The starting design is a nanobody modelled against a Planctomycete-type cytochrome c domain protein from Verrucomicrobiales. Its CDR2 lies along a target helix, with CDR1 and CDR3 reaching a neighbouring helix and loop. All structures and binding outcomes here are model predictions, with no assay behind them.

Target: MSFSRLLVAPLLGPLLLSGCTLKGPMNGPVLTFEKDLKTLMTNYCFACHGQEAREADLDLRTVKLMLTGGESGPALVPGKPGKSLLLDMVSEGHMPPEGEMLTREEIDLLVRWIVQGAN

Starting nanobody: EVQLVESGGGLVQAGESLRLSCAASGSIGIILVSGWYRQPPGKQREGVAAIYIAGTTEYAESVKGRFAISKANAKNTVYLQMNSLRPEDTAVYYCKVETPRNDYWGQGTQVTVSS

Here is the predicted structure of the unmutated complex.
Amino acid sequence: MSFSRLLVAPLLGPLLLSGCTLKGPMNGPVLTFEKDLKTLMTNYCFACHGQEAREADLDLRTVKLMLTGGESGPALVPGKPGKSLLLDMVSEGHMPPEGEMLTREEIDLLVRWIVQGAN
Amino acid sequence: EVQLVESGGGLVQAGESLRLSCAASGSIGIILVSGWYRQPPGKQREGVAAIYIAGTTEYAESVKGRFAISKANAKNTVYLQMNSLRPEDTAVYYCKVETPRNDYWGQGTQVTVSS
């Protein structure tokens, strides 16, 4: 009687995760309000929309405050640049009412942040 | 009144190239971001590439290094150069343009890559 060596091969293949196609992250850095947008917003917005003044009942100092919005409703809709009043106001040149306007590069940053969900 | 007109799709062999175009007609105004999306057969629409108002570009990982998005601002036109095409790139490709007021979608153009 000869006993053959029983070679037990592992039967587990790699688990394939299927059925959910994620919208691929665009390869830009992950943007957050605190790290990437707060200085820009401070420079352009907070004098009138912050601690010292709240023009139109609008406070822009936090994302939650932006979502609450002011007299005209929410200032942004996460993921929806075309529905975000903040972008309409700054890209069309309505805000700031005085002084320098945001550059195209600054608007570009703001758009990318909102597209990512305004984290 | 605003229409997105897509062109450049078709049937090609694996390894070949195509260039898609999307031209905005009418008075579209300021464009915040333009992009390309695709819907493979039986799957959900997925993002492919985006170009933002100041020219920043972003790509899905599956197309990075093979596809290039660009725009001609004077023509309100966005392009997608698709190189080294693979059968898995087969999809209906849609142009999307976002303005401060609205999102616009093209009707889609079929791209078929045979092996």

Numbering runs sequentially along each chain. Substitutions are always in the nanobody, and each mutant is made from and compared with the working design, the best so far.

The first mutant combines Ile30Ala, Thr56Asn and Glu58Asp. Ile30 rests on target Glu92, Thr56 hydrogen-bonds to target Asp108 and touches Arg112, and Glu58 meets target Met26 and Gly28. The set is predicted to be harmless, but without a gain it is not kept. Asn56 preserves the hydrogen bond, while the reduced contacts at 30 and 58 and lost bonds to target Asn27 appear to cost little.

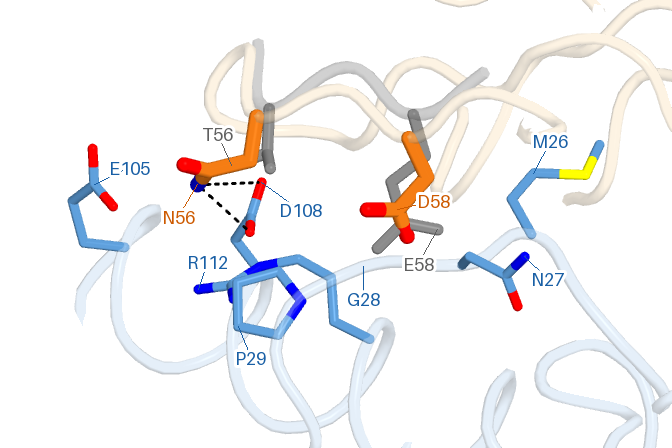
Thr56Asn and Glu58Asp near target Met26, Asp108 and Arg112, with old side chains gray, new ones orange and target residues blue. These views use one predicted model apiece and draw its polar contacts as dashes; some don't hold up in repeat predictions, and the text doesn't count them.

Gly55Asp adds a charge where glycine only grazes target Asp108. Predicted binding is essentially unchanged. The aspartate makes equally little contact, which may spare it repulsion.

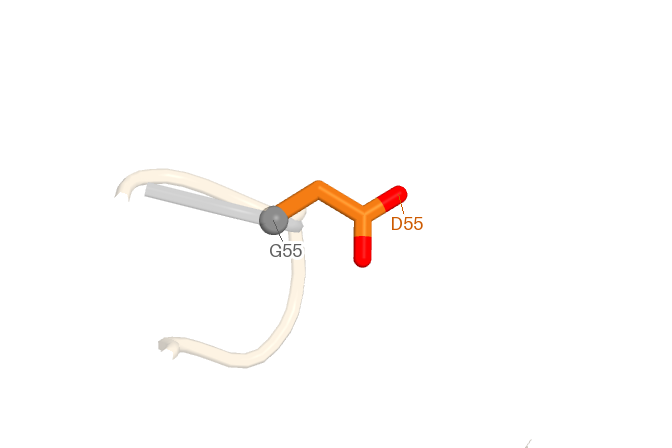
Gly55Asp, with no target residue close enough to be drawn.

Glu98Asp shortens a CDR3 side chain lying against target Pro81. It is predicted to improve binding and becomes the working design. Asp98 keeps that contact, and nanobody Pro100 now reaches target Glu92, although Leu32 leaves Pro81. A shorter side chain may let CDR3 settle more comfortably.

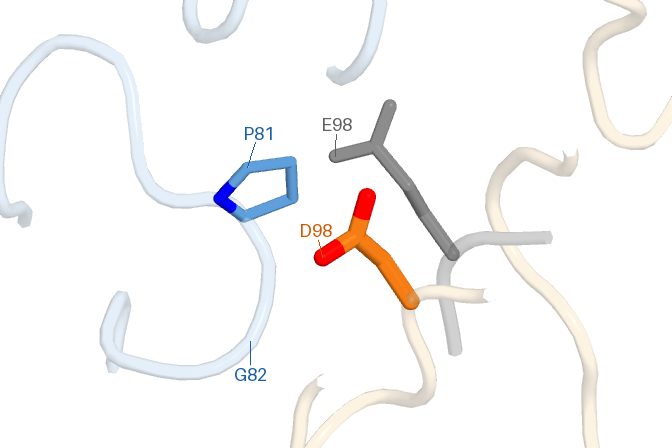
Glu98Asp beside target Pro81 and Gly82.

Asp103Glu lengthens a residue with no steady target partner. This mutant is more likely to bind, by the model, and is carried forward. Glu103 forms a salt bridge with target Lys80, probably because the extra methylene brings its carboxylate within reach. Nanobody Leu32 also regains target Pro81.

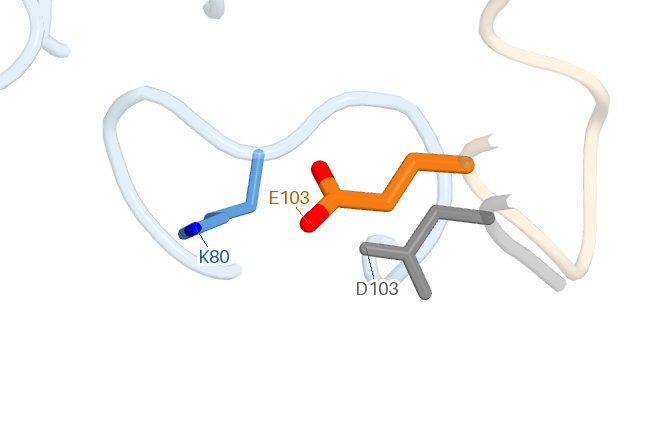
Asp103Glu with target Lys80.

Tyr59Gly removes a ring from a residue that brushes target Pro25 and Asn27. The substitution is predicted to be harmless, and the working design stays. Gly59 makes a backbone hydrogen bond with Asn27, an interaction that needs no side chain.

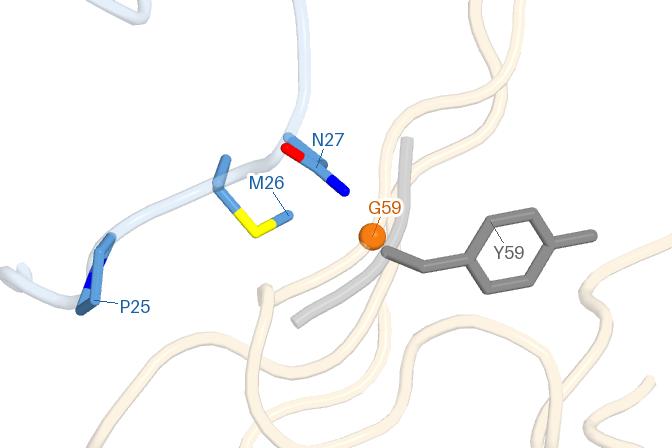
Tyr59Gly near target Pro25, Met26 and Asn27.

Leu32Ser, Ala50Val and Tyr52Phe come together. On the target, Leu32 contacts Pro81, Leu87 and Val111, Ala50 contacts Pro25, and Tyr52 covers Val111, Arg112 and Val115. Predicted binding is far weaker, and the model cannot place the nanobody with confidence. A polar serine facing a hydrophobic patch is a plausible cause, but the substitutions cannot be separated.

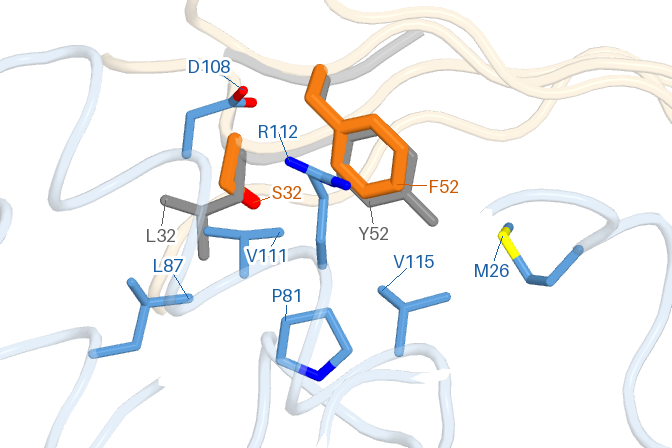
Tyr52Phe and Leu32Ser with target Pro81, Leu87, Val111, Arg112 and Val115.

Ile53Arg replaces a residue that nestles against target Arg104, Ile107 and Asp108, its backbone hydrogen-bonded to Arg104. It is predicted to be very harmful. Arg53 loses Ile107 and brings its positive charge close to Arg104. Lost hydrophobic contact and repulsion probably both contribute.

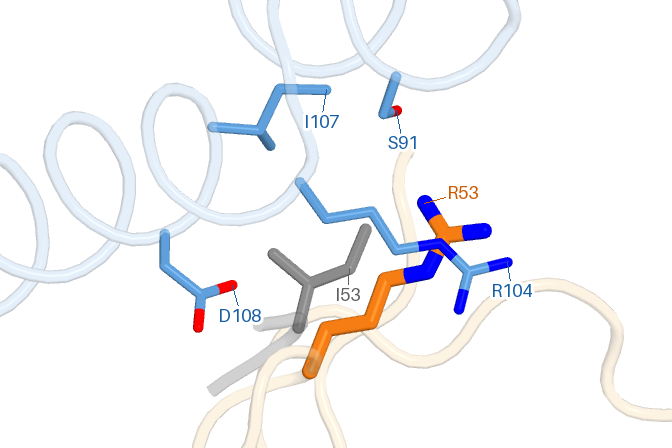
Ile53Arg among target Arg104, Ile107 and Asp108.

Ile30Phe enlarges the CDR1 residue resting on target Glu92. The mutant is less likely to bind, by the model. Phe30 lies against target Ser91 instead, and this polar surface may accommodate a bulky ring poorly.

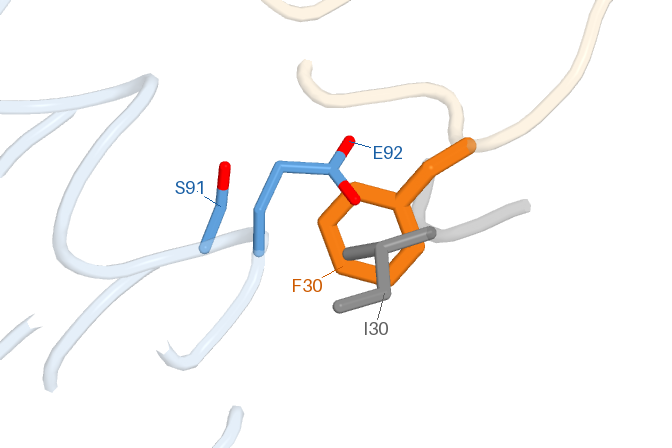
Ile30Phe beside target Ser91 and Glu92.

Tyr52Met puts a flexible chain in place of the ring spanning target Val111, Arg112 and Val115. This is predicted to impair binding severely. Met52 touches target Asp108 and Arg112 but neither valine, suggesting that the site needs the ring's broad face.

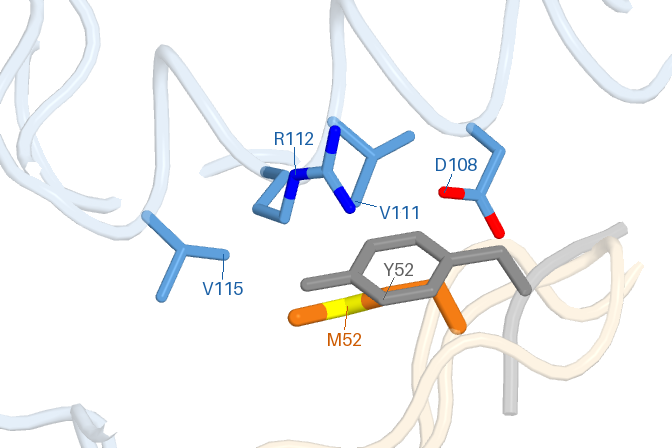
Tyr52Met with target Asp108, Val111, Arg112 and Val115.

Pro100Gln alters a residue in contact with target Asp88 and Glu92. Predicted binding holds about level, and proline is retained. Gln100 hydrogen-bonds to Glu92, and nanobody Arg101 forms a salt bridge with the same residue. These gains may only offset the loss of proline's rigidity.

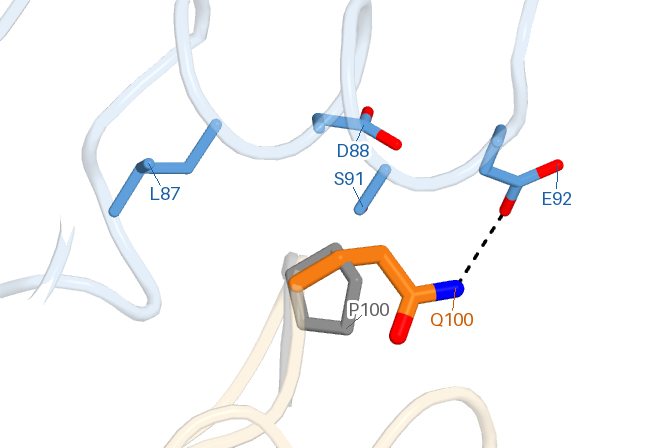
Pro100Gln near target Asp88 and Glu92.

Ile30Phe returns alongside Ala54Ser and Pro100Val. Ile30 and Pro100 both touch target Glu92, Pro100 also meets Asp88, and Ala54 fits against target Arg104, Glu105 and Asp108. Together they are predicted to be very harmful. Ser54 adds a hydrogen bond to Asp108, but Phe30 and Val100 leave Glu92, and nanobody Tyr52 and Ile53 lose some of their hold on the helix. Phe30 alone costs less, so the others probably add to the damage.

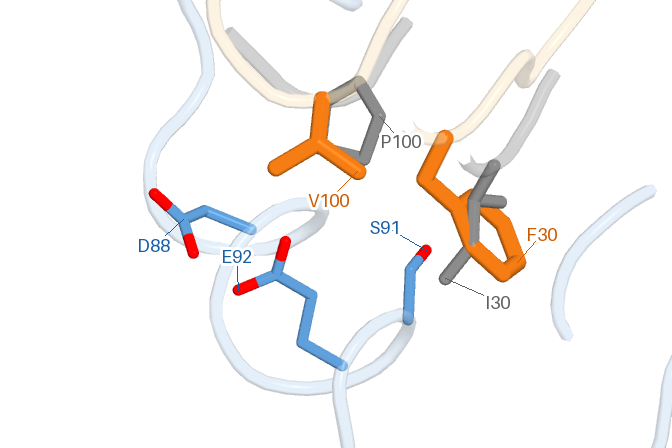
Pro100Val and Ile30Phe with target Asp88, Ser91 and Glu92.

Another mutant carries Thr57Ile, Thr99Ile and Asn102Gly. Thr57 has no steady partner, Thr99 skims target Pro81 and Gly82, and Asn102 pairs with Gly82 backbone to backbone. The combination is predicted to be helpful and becomes the working design. The isoleucines add almost no contact, and Gly102 keeps the backbone bond. However, nanobody Asp98 now hydrogen-bonds to the Gly82 backbone, and the Arg101 backbone bonds to target Asp88. CDR3 seems better seated, though no single substitution can be credited.

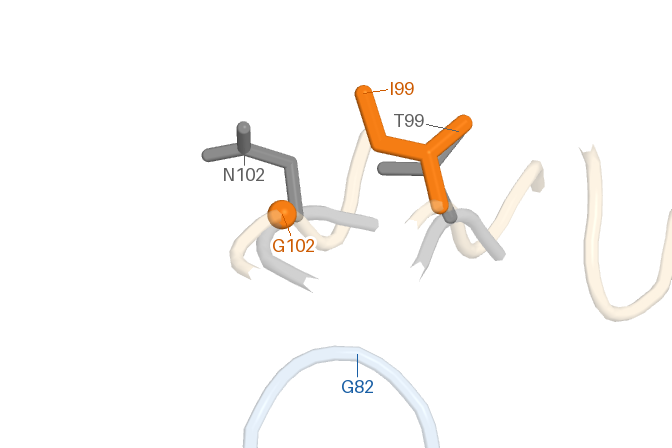
Asn102Gly and Thr99Ile beside target Gly82.

Tyr52Arg places a positive charge where the ring covers target Val111, Arg112 and Val115. Predicted binding is much weaker. Arg52 gains a salt bridge with target Asp108, but sits near the like-charged Arg112 and, as methionine does, misses Val115. An ion pair apparently cannot replace the aromatic cover.

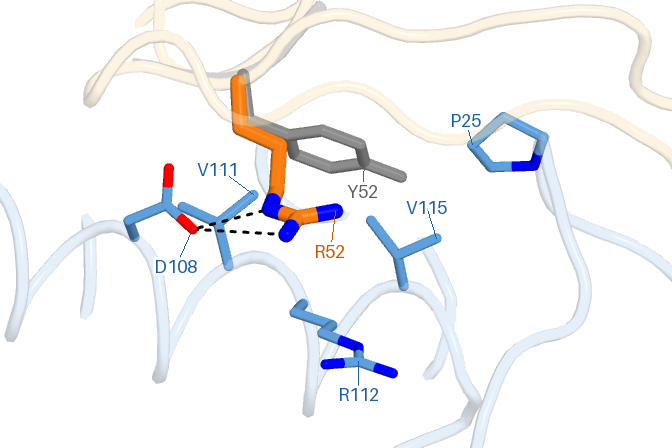
Tyr52Arg with target Asp108, Val111, Arg112 and Val115.

Ile57Tyr, Glu58Leu and Arg101Ser are made together. Ile57 lacks a steady contact, Glu58 touches target Met26, and Arg101 forms salt bridges with target Asp88 and Glu92. The mutant is far less likely to bind, by the model. The nanobody shifts, with Tyr57 still unpartnered, Leu58 against target Met26 and Asn27, and Ser101 only brushing target Gly82. The lost salt bridges are the likeliest cause, though this is not isolated.

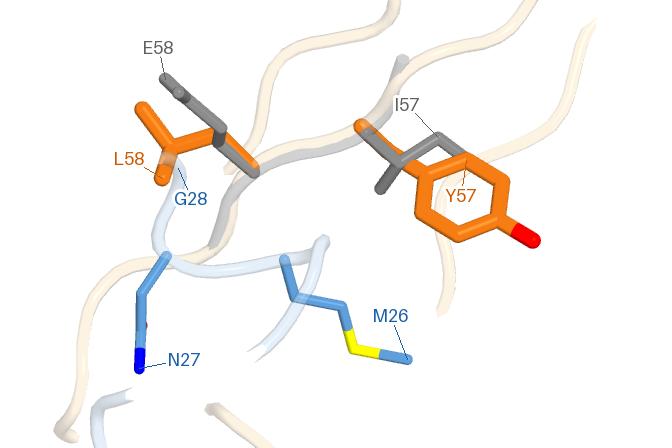
Glu58Leu and Ile57Tyr near target Met26, Asn27 and Gly28, with the old nanobody laid onto the new pose.

Asp98Ala removes the carboxylate from a residue that touches target Pro81 and hydrogen-bonds to the Gly82 backbone. It is predicted to be harmless, and aspartate stays. Ala98 keeps Pro81, while nanobody Glu103 gives up its salt bridge with target Lys80 and bonds to Gly82. This compensation suggests that shortness matters more than charge at 98.

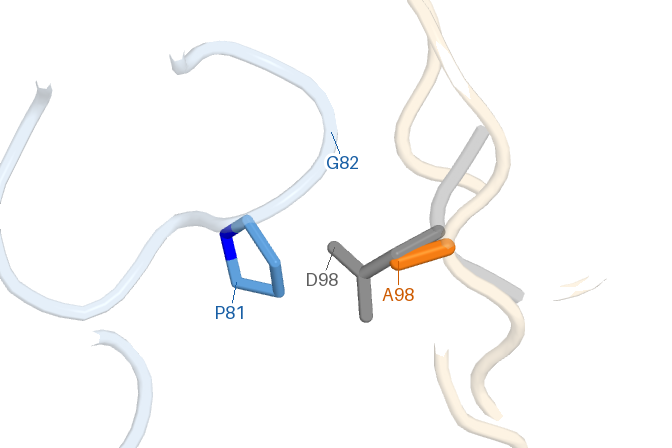
Asp98Ala beside target Pro81 and Gly82.

Leu32Ser, Ile53Asn and Tyr59Val form the next mutant. Leu32 sits on the patch of target Pro81, Leu87 and Val111, Ile53 reaches target Arg104, Ile107 and Asp108, and Tyr59 grazes the loop around target Met26. They are predicted to impair binding greatly. Ser32 retains only Val111, Asn53 hydrogen-bonds to Arg104 and Asp108 but loses Ile107, and Val59 bonds to the target Asn27 backbone. Since 59 tolerates glycine, the hydrophobic losses at 32 and 53 are the stronger suspects.

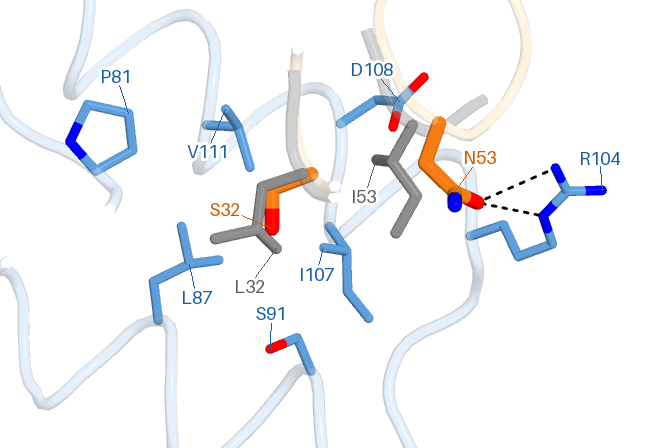
Ile53Asn and Leu32Ser with target Pro81, Leu87, Arg104, Ile107 and Val111.

Ile30Ala is combined with Leu32Ile and Arg101Ala. Ile30 now rests on target Ser91, Leu32 on Pro81, Leu87 and Val111, and Arg101 pairs with target Asp88 and Glu92. Predicted binding falls steeply. In a shifted pose, Ala30 has no steady partner, Ile32 misses Leu87, and Ala101 makes only a backbone bond to target Lys83. Ala30 is tolerated in an earlier mutant, which points toward the missing arginine, the altered branching at 32, or both.

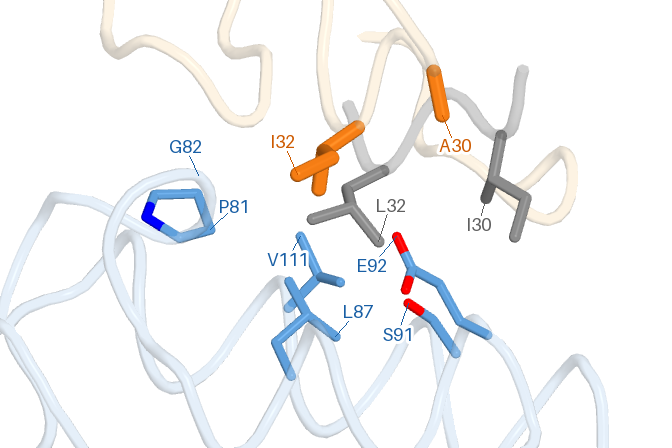
Leu32Ile and Ile30Ala near target Pro81, Leu87, Ser91 and Val111.

The best design carries Thr57Ile, Glu98Asp, Thr99Ile, Asn102Gly and Asp103Glu. Its predicted binding is far stronger than that of the start, and its interface is modelled with confidence.

Final nanobody: EVQLVESGGGLVQAGESLRLSCAASGSIGIILVSGWYRQPPGKQREGVAAIYIAGTIEYAESVKGRFAISKANAKNTVYLQMNSLRPEDTAVYYCKVDIPRGEYWGQGTQVTVSS

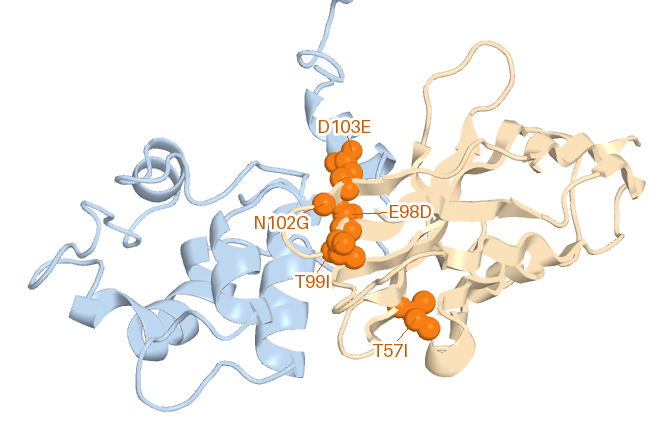
The final complex, with the target pale blue, the nanobody pale orange and side chains that differ from the start as orange spheres.

Against this target, the predictions favor a hydrophobic centre with polar contacts around it. The clearest needs are the nanobody's Tyr52 ring over target Val111 and Val115, and the aliphatic Ile53 against target Ile107. Leu32 on the patch around target Leu87, and Arg101 between target Asp88 and Glu92, also appear important, although both are changed only in combination. In CDR3, the model favors a short side chain at 98, a glutamate at 103 able to reach target Lys80 or Gly82, and backbone bonding to Gly82. Nanobody positions 55, 59 and 100 allow some variation. The predictions argue against a bulky ring at 30, positive charge at 52 or 53 beside the target's arginines, and trading central hydrophobic contact for new polar bonds.